# Varying an antibody Fv against acyl carrier protein

The target, acyl carrier protein (residues unprefixed): MTTALEQVFADALGIDVGSISDQLAYNSIPQWDSVAHMGLIAQLEDCYGVLLDTDDIIDMSSVAKAREILAKYGVAL

The starting Fv (heavy chain H:, light chain L:, each numbered sequentially): VH: QVQLQQSGPRLVRPSQTLSLTCAISGDSISGRLKIWSWIRQSPSRGLEWLGRTLYLFRWDNEYAVSVKSRITVNPDTSRNQFTLQLNSVTPEDTALYYCARTSVSLGPYAFDYWGQGTLVTVSS VL: QSALTQPASVSGSPGQSITISCTGTSSDVGGLNGATWYQQHPDKAPKVLLYYVTKRPSGVSSRFSGSKSGNTASLTISGLQAEDQADYHCSSYASGLGWVFGGGTKLTVL

In silico complex, binder last:
């Protein structure tokens, strides 16, 4: 079952799905720290069947960026 | 198989620096989505996380508030190891010290591999 | 002075079920990442039993189960066996502070 991107973020960061917006950014809330970011990357890779390269992991600084990056890997969002 | 092999002195004098090394085999310190930590255990305080290093944009370090002014954790990619330096030790720093890994395979919050432990005594 | 509260000891007989509690705050155990449980035998490093409150790593018996209510996580061991005699630790991740641990629980199998 494909999980909506917002729900993957909510589960990985431990926050309410209603607070997920494209403007939500790395380190803009205490729950999105570097440790949580590693967990988020792992959950996105598992959910969408992709293996993100290092530059894409680094560049994934917001929900909006995540949509752009996943589209590069052929993920329909 | 991943193994973490610790080395370092077992006796340190008060006011000196405690230095421990964790050598990694079966994995790379610069591997994707890995977190490398030092944890200590004592009868009075139980398990206590001290600090970690990880690579995201750069080597990123975070330390427990209780030791933050005295601790450094350094990665060494050329030797595939990481070190603990704890300055100005007192007898309260006497503990069994572990290095440990998180690899996200059990989520980012579980330490899936541990070193063998090094009992460090701080005494005159 | 552990950040998470566990009972110091618990005991049970072979075949019984026992439960070990771990109480923290809304910033650690009460958060959605919950708690991790470790088993530690004498002179050995801790080993993961459960992560994300309820999940078992490959190779961990289904006799180990977990739950959470509010800020308290629980480890339940069913069908208690002699080899379950060990120390049990809970931990959680507190955003901005790092990992926090309970004081540990010594399980005695009588």
């Amino acid at each position: 079952m494909t999980t909506a991107l917002e729900q993957v973020f909510a589960d990985a960061l431990g926050i309410d799905v209603g607070s997920i917006s494209d403007q939500l950014a790395y380190n803009s809330i205490p729950q999105w720290d570097s440790v949580a970011h590693m967990g988020l990357i792992a959950q996105l890779e598992d959910c969408y069947g992709v293996l993100l390269d290092t530059d894409d992991i680094i560049d994934m600084s917001s929900v909006a960026k995540a949509r752009e990056i996943l589209a590069k890997y052929g993920v329909a969002l | 198989q991943v193994q973490l092999q610790q080395s370092g002195p077992r006796l340190v004098r008060p006011s000196q620096t405690l230095s421990l090394t964790c050598a990694i085999s079966g994995d790379s310190i610069s591997g994707r989505l890995k977190i490398w930590s030092w944890i200590r255990q004592s009868p009075s305080r139980g398990l206590e996380w001290l600090g970690r290093t990880l690579y995201l944009f750069r080597w990123d370090n975070e330390y427990a508030v209780s030791v933050k002014s005295r601790i450094t954790v350094n990665p060494d990619t050329s030797r595939n190891q990481f070190t603990l330096q704890l300055n100005s030790v007192t007898p309260e720093d006497t503990a069994l010290y572990y290095c440990a890994r998180t690899s996200v395979s059990l989520g980012p919050y579980a330490f899936d591999y541990w070193g063998q432990g090094t009992l460090v005594t701080v005494s005159s | 002075q552990s950040a998470l509260t566990q009972p110091a000891s618990v005991s049970g007989s072979p075949g019984q079920s026992i439960t070990i509690s771990c109480t923290g705050t809304s910033s650690d155990v009460g958060g959605l990442n919950g708690a991790t449980w470790y088993q530690q035998h004498p002179d050995k490093a801790p080993k993961v039993l459960l992560y994300y409150v309820t999940k078992r790593p490959s190779g961990v018996s289904s006799r180990f189960s977990g739950s959470k209510s509010g800020n308290t996580a629980s480890l339940t061991i069913s069908g208690l066996q002699a080899e379950d005699q060990a120390d049990y630790h809970c931990s959680s991740y507190a955003s901005g502070l790092g990992w926090v641990f309970g004081g540990g629980t010594k399980l005695t199998v009588l």

Nothing here was measured experimentally; all structures and binding effects are computational predictions.

## The heavy-chain loops and CDR-L3

In our computational screen, H:F57L with H:P108L was predicted to weaken binding, so the starting design remained the parent, the best design so far. Leucine at H:57 still rested against I58, as phenylalanine had. H:P108, however, had fitted against V35 and G39, whereas its replacement turned to M38, and H:V104 lost its own contact with that methionine. Glycine leaves a shallow spot on a helix, which a compact proline may fill more neatly than leucine.

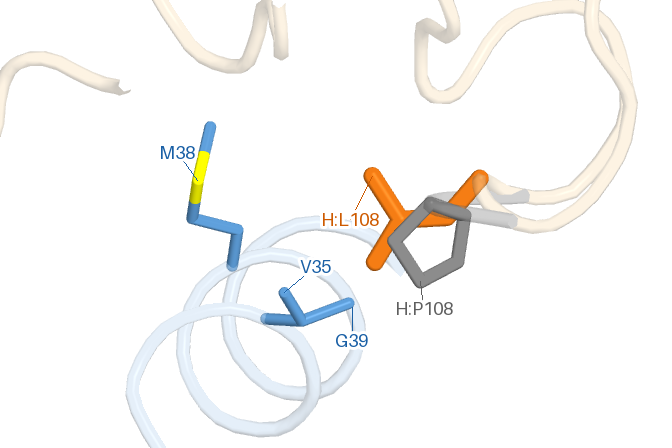
H:P108L beside target V35, M38 and G39, with the old side chain in gray, the new one in orange and target residues in blue. Dashes in these pictures mark polar contacts in a single prediction; the text follows the consensus of the predictions, so the two can differ.

In silico, the affinity of the H:R32K and L:W99L variant declined sharply relative to the parent. H:R32 had formed a salt bridge with E45 and a hydrogen bond to the backbone of target L52. Lysine made neither and lay against T54 instead: it keeps arginine's charge but lacks the broad guanidinium group that can engage several partners. Meanwhile, leucine at L:99 gave up tryptophan's contact with V35, and L:Y93 lost its packing against D33. Either replacement could have been costly.

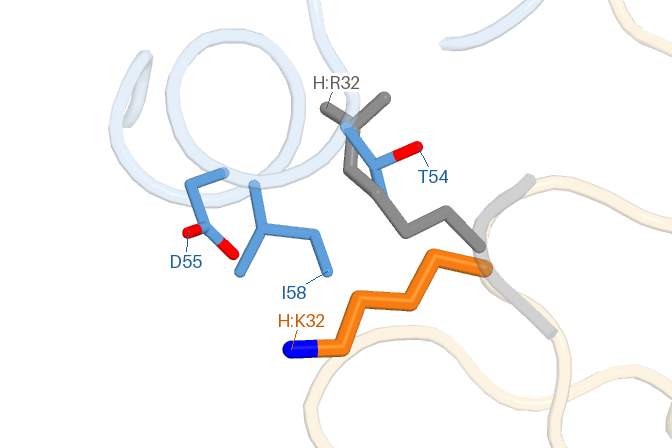
H:R32K with target T54, D55 and I58, the old binder overlaid on the new pose.

Together, H:Y55I and L:S95N were expected to raise affinity for the target, and both were carried forward. Position H:55 only grazed M38 before and after. At L:95, serine had scarcely reached P30 and Q31, while asparagine settled against them and hydrogen-bonded to the Q31 backbone. The longer reach toward this target loop is the more visible explanation, although the replacements were not tested separately.

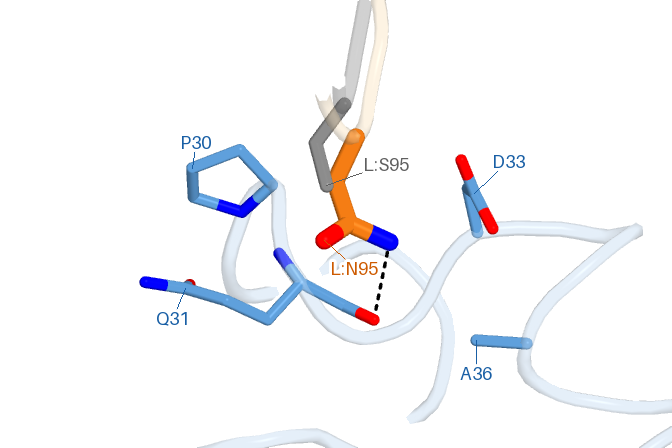
L:S95N with target P30, Q31, D33 and A36.

## The helical face around V35 and M38

H:L33F with H:Y109E was predicted to weaken binding greatly compared with the new parent. Phenylalanine at H:33 kept leucine's contacts with M38 and I41 and added I57. Glutamate at H:109 lost the tyrosine's contact with V35, and L:W99 came away from that valine too. A carboxylate is a poor partner for a nonpolar side chain, so uncovering V35 may have outweighed any added packing.

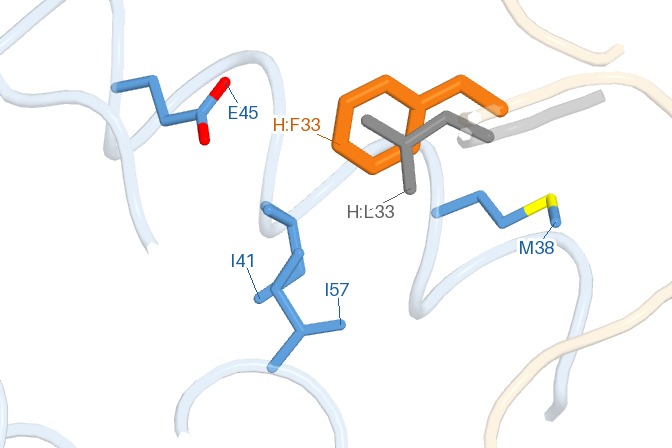
H:L33F with target M38, I41, E45 and I57.

The computed affinity of the H:Y109L and L:Y93L variant fell far below the parent's. Both tyrosines had pressed against V35, and L:Y93 had also lain against D33 and hydrogen-bonded to it. Leucine at H:109 made no lasting contact, and leucine at L:93 merely brushed V35. The losses spread, with L:W99 leaving V35 and L:N95 no longer nestling against Q31. Hydrophobicity alone apparently could not substitute for this pair of rings.

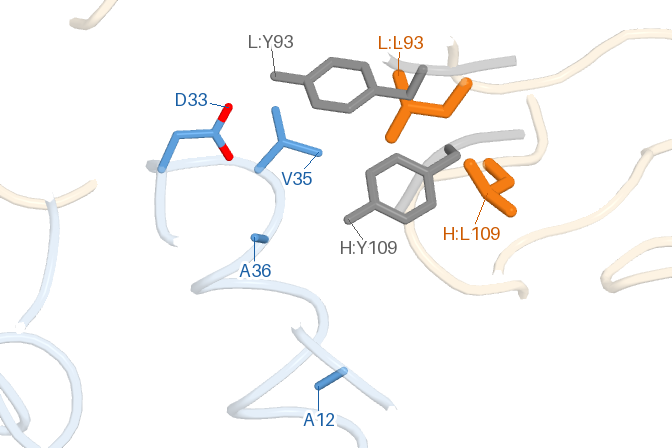
L:Y93L and H:Y109L with target A12, D33, V35 and A36.

H:F57V and H:V104L in the binder were expected to lower affinity. Valine at H:57 hardly reached I58, and leucine at H:104 retained M38 but lost A42. The whole pose shifted: H:R32 traded its salt bridge to E45 and its hydrogen bond to target L52 for contacts with T54 and I58, H:L33 reached I57, and H:L54 left M38. Even replacements that stay nonpolar can disturb polar bonds elsewhere.

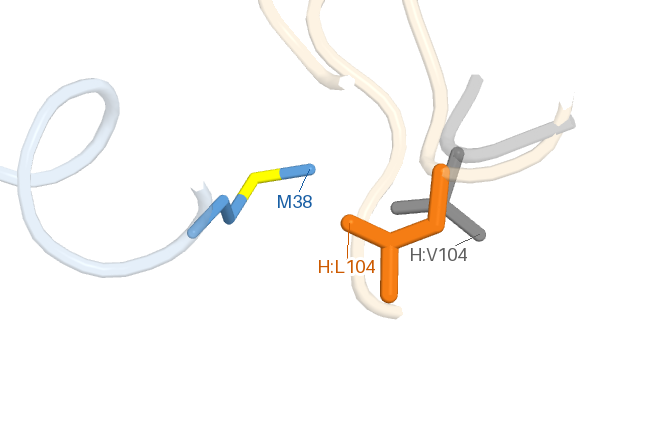
H:V104L with target M38, the old binder overlaid on the new pose.

In the screen, H:L33W with H:Y109L was predicted to weaken binding severely. Tryptophan, like phenylalanine before it, added I57 to the contacts with M38 and I41. Leucine at H:109 again failed to hold V35, and L:Y93 lost its packing against D33. Because both aromatic replacements at H:33 came with the loss of H:Y109, their own effect remained unresolved.

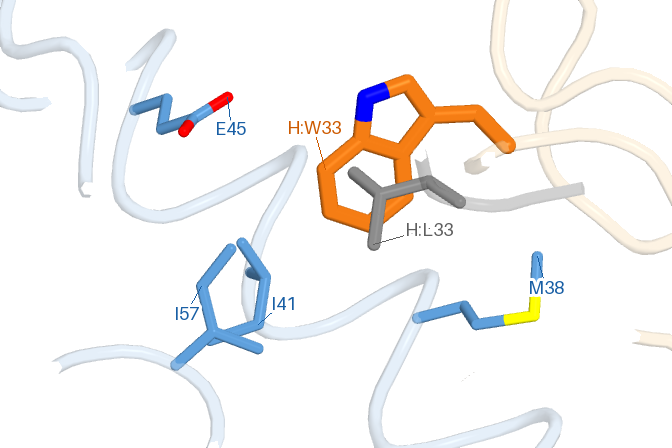
H:L33W with target M38, I41, E45 and I57.

In silico, the H:L33I and L:Y93Q variant's affinity dropped steeply from the parent's. Isoleucine kept M38 but lost I41, perhaps because it branches closer to the backbone than leucine. Glutamine at L:93 lost the hydrogen bond to D33 and only skimmed V35. H:Y109 and L:W99 also parted from V35, suggesting that these aromatic side chains help position one another.

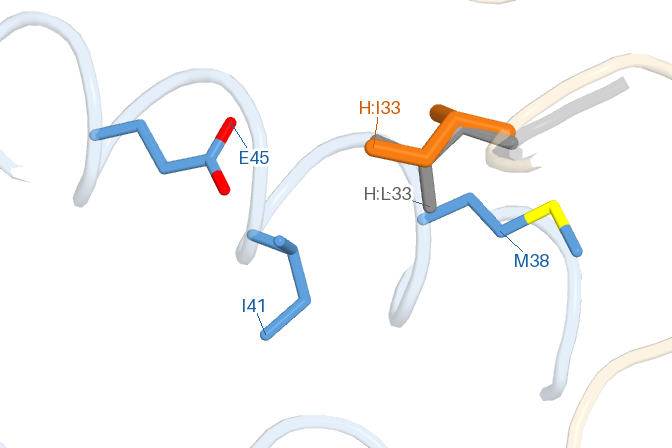
H:L33I with target M38, I41 and E45.

The pair H:K34F and H:P108V was expected to reduce affinity. Position H:34 stayed at the fringe of M38 with either side chain. Valine at H:108 kept G39 but exchanged V35 for M38, while H:V104 lost M38. This echoed H:P108L and supported the inference that proline suited the space beside V35 and G39.

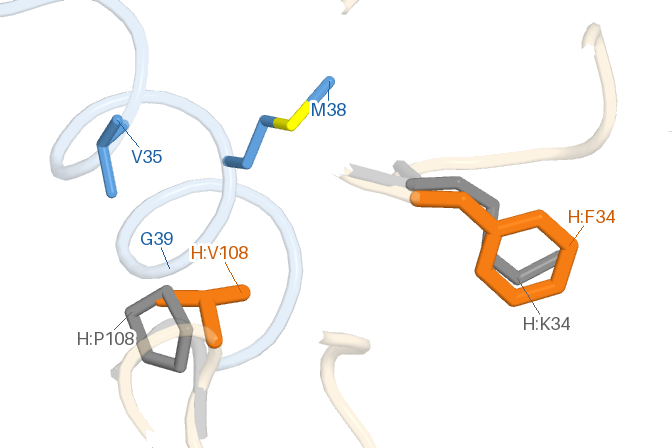
H:P108V and H:K34F with target V35, M38 and G39.

## CDR-L1, CDR-H1 and the contacts near S34

H:K34R with L:L32F was predicted to leave binding essentially unchanged, and the parent was kept. Arginine, like lysine, made only glancing contact with M38, and phenylalanine lay against G14 as leucine had. H:L33 picked up A42 without an evident benefit. Both replacements preserved the general chemistry of their positions, which may be why they were tolerated.

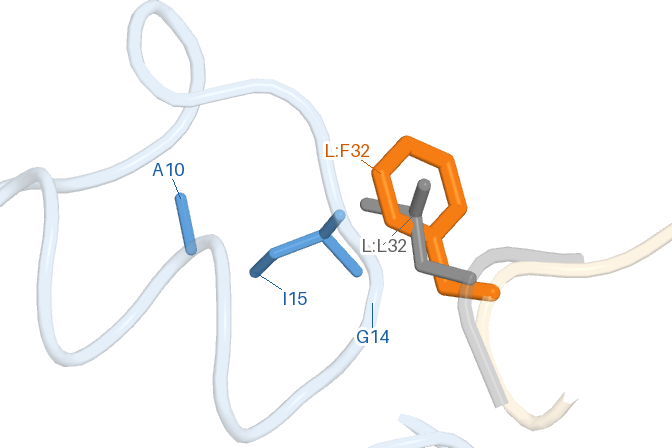
L:L32F with target A10, G14 and I15.

The modelled affinity of the H:I35M and H:F57Y variant was on par with the parent's, and neither replacement was adopted. Methionine held V35 but dropped isoleucine's contact with M38, tyrosine took over phenylalanine's place against I58, and H:L56 lost H37. The contacts alone did not explain why these losses mattered so little.

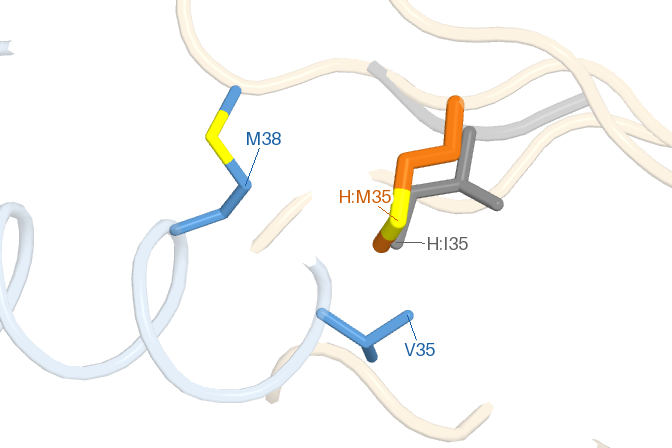
H:I35M with target V35 and M38.

H:L33V and H:F57L were expected to lower affinity substantially. Leucine at H:57 maintained contact with I58. Valine at H:33, like isoleucine, reached M38 but not I41, and CDR-H3 loosened as H:V104 left M38 and H:P108 left V35. A β-branched residue seemed unable to span M38 and I41, although its share of the decline was not isolated.

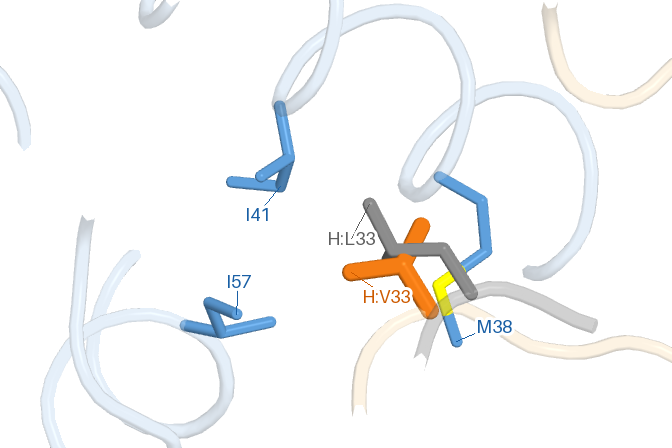
H:L33V with target M38, I41 and I57.

Our screen predicted much weaker binding for H:D60S with H:Y109W. Aspartate at H:60 had hydrogen-bonded to S34, which the shorter serine scarcely touched. Tryptophan preserved the contact with V35, but H:V104 lost M38. The missing hydrogen bond, the bulkier ring or both could have been responsible; keeping an aromatic residue against V35 was not sufficient.

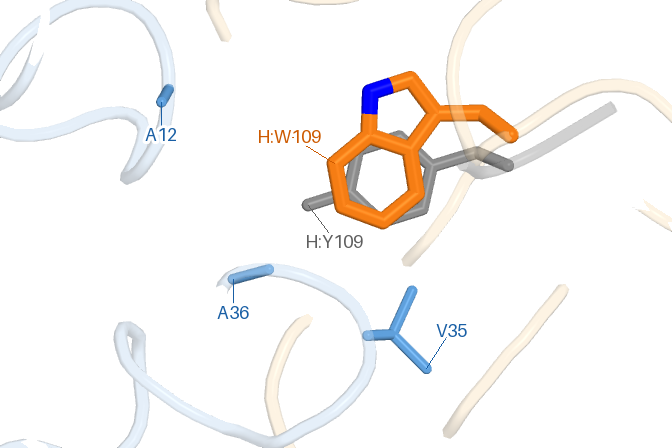
H:Y109W with target A12, V35 and A36.

## The flanks at L13 and E45

In silico, the L:G34F and L:N95Y variant's affinity improved over the parent's, and it became the new parent. Glycine at L:34 had made no stable contact, whereas phenylalanine lightly brushed the stretch from D11 to G14, and L:L32 lost G14. Tyrosine at L:95 stayed against P30 and Q31 but hydrogen-bonded to the backbone of target L13 instead of Q31. A ring tipped with a hydroxyl can link separate parts of a surface in this way, though either replacement may have contributed.

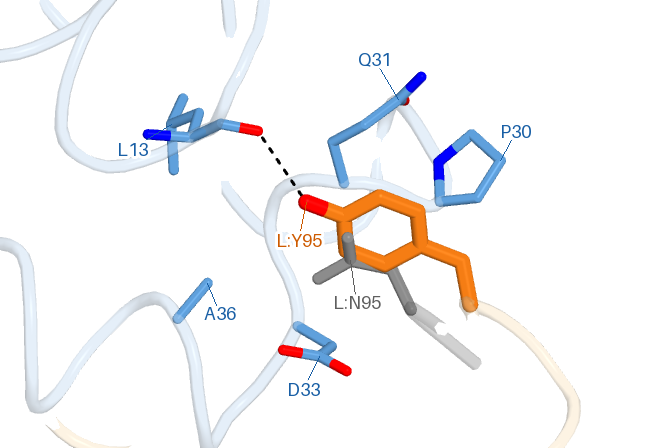
L:N95Y with target L13, P30, Q31, D33 and A36.

H:V104Y with L:Y93R was expected to lower affinity for the target. Tyrosine at H:104 left M38 and A42 to lie against E45. Arginine at L:93 kept V35 and replaced the hydrogen bond to D33 with a salt bridge. Elsewhere, H:F57 gained Y26, H:P108 gained M38, and H:Y109 abandoned V35 for a hydrogen bond to Q43. The new interactions may not have repaid the lost nonpolar packing, since polar groups must shed water to pair up.

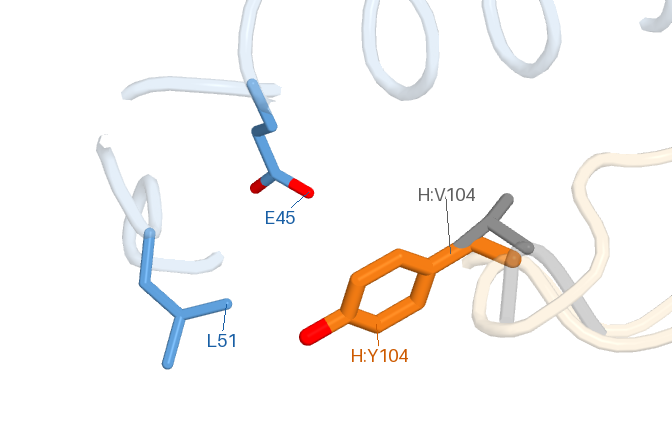
H:V104Y with target E45 and L51, the old binder overlaid on the new pose.

H:F57G with H:V104K was predicted to strengthen binding, and both replacements passed into the parent. Lysine gave up valine's contact with M38 but kept A42 and formed a salt bridge with E45. Its hydrocarbon stem and charged tip plausibly matched these neighbours on the helix. Glycine at H:57 had almost no contact with I58, but H:L56 reached that residue while leaving S34, and H:L33 gained A42. The ring at H:57 was thus dispensable in this setting, though whether removing it helped was unknown.

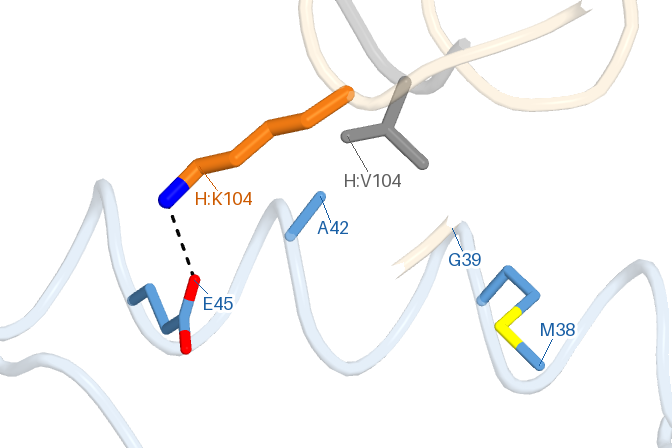
H:V104K with target M38, G39, A42 and E45.

## The heavy chain at S34 and V35

The computed affinity of the H:I35F and H:R52L variant declined sharply relative to that parent. Phenylalanine retained isoleucine's contacts with V35 and M38. H:R52 had hydrogen-bonded to S34 in the parent, whereas leucine only grazed V35. H:D60 lost its bond to S34 as well, H:L54 left M38, and H:P108 left V35. Arginine may have organized the polar groups around S34, although crowding by the new ring could also have played a part.

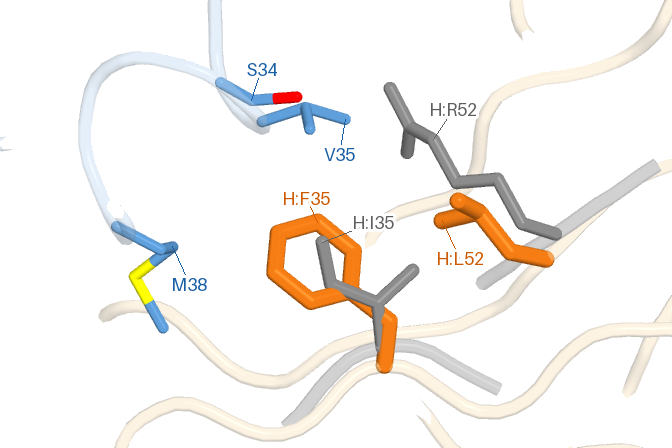
H:I35F and H:R52L with target S34, V35 and M38.

## The whole interface

The best design carried H:Y55I, H:F57G, H:V104K, L:G34F and L:S95Y, the last by way of asparagine. It was predicted to bind far better than the start, with a confidently modelled interface.

Its sequence: VH: QVQLQQSGPRLVRPSQTLSLTCAISGDSISGRLKIWSWIRQSPSRGLEWLGRTLILGRWDNEYAVSVKSRITVNPDTSRNQFTLQLNSVTPEDTALYYCARTSKSLGPYAFDYWGQGTLVTVSS VL: QSALTQPASVSGSPGQSITISCTGTSSDVGGLNFATWYQQHPDKAPKVLLYYVTKRPSGVSSRFSGSKSGNTASLTISGLQAEDQADYHCSSYAYGLGWVFGGGTKLTVL

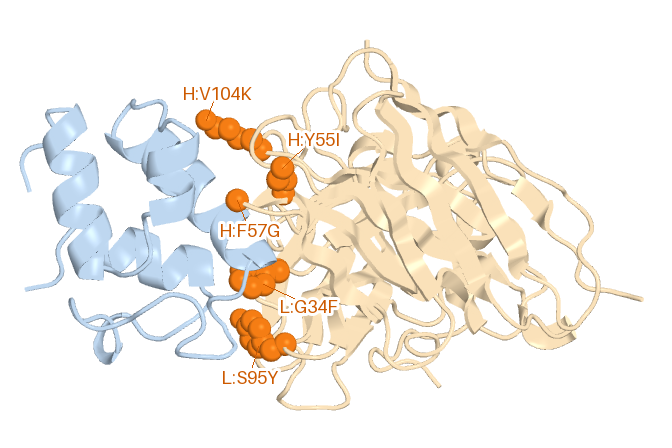
The final complex, with the target in pale blue, the binder in pale orange and side chains that differ from the start as orange spheres.

The predictions favored a close nonpolar fit over the helix bearing V35 and M38. The aromatic residues H:Y109, L:Y93 and L:W99 gathered around V35, a compact proline at H:108 lay over V35 and G39, and leucine at H:33 spanned M38, I41 and A42. H:I35, H:L54 and H:L56 added aliphatic packing.

Around that core, they favored polar side chains with suitable reach: arginine at H:32 and lysine at H:104 for E45, H:R52 and H:D60 for S34, L:Y93 for D33, and tyrosine at L:95 between the backbone of target L13 and the P30–Q31 loop. L:Y52 also hydrogen-bonded to Q43 in the final model but was never varied. Positions H:34, H:35, H:57 and L:32 tolerated at least some change.

Because the replacements came in pairs, advice on any single position is an inference. With that limit, the predictions argued against replacing the aromatic residues around V35, putting leucine or valine at H:108, using β-branched residues at H:33, or giving up the bonds to S34 and E45, even in exchange for new contacts elsewhere.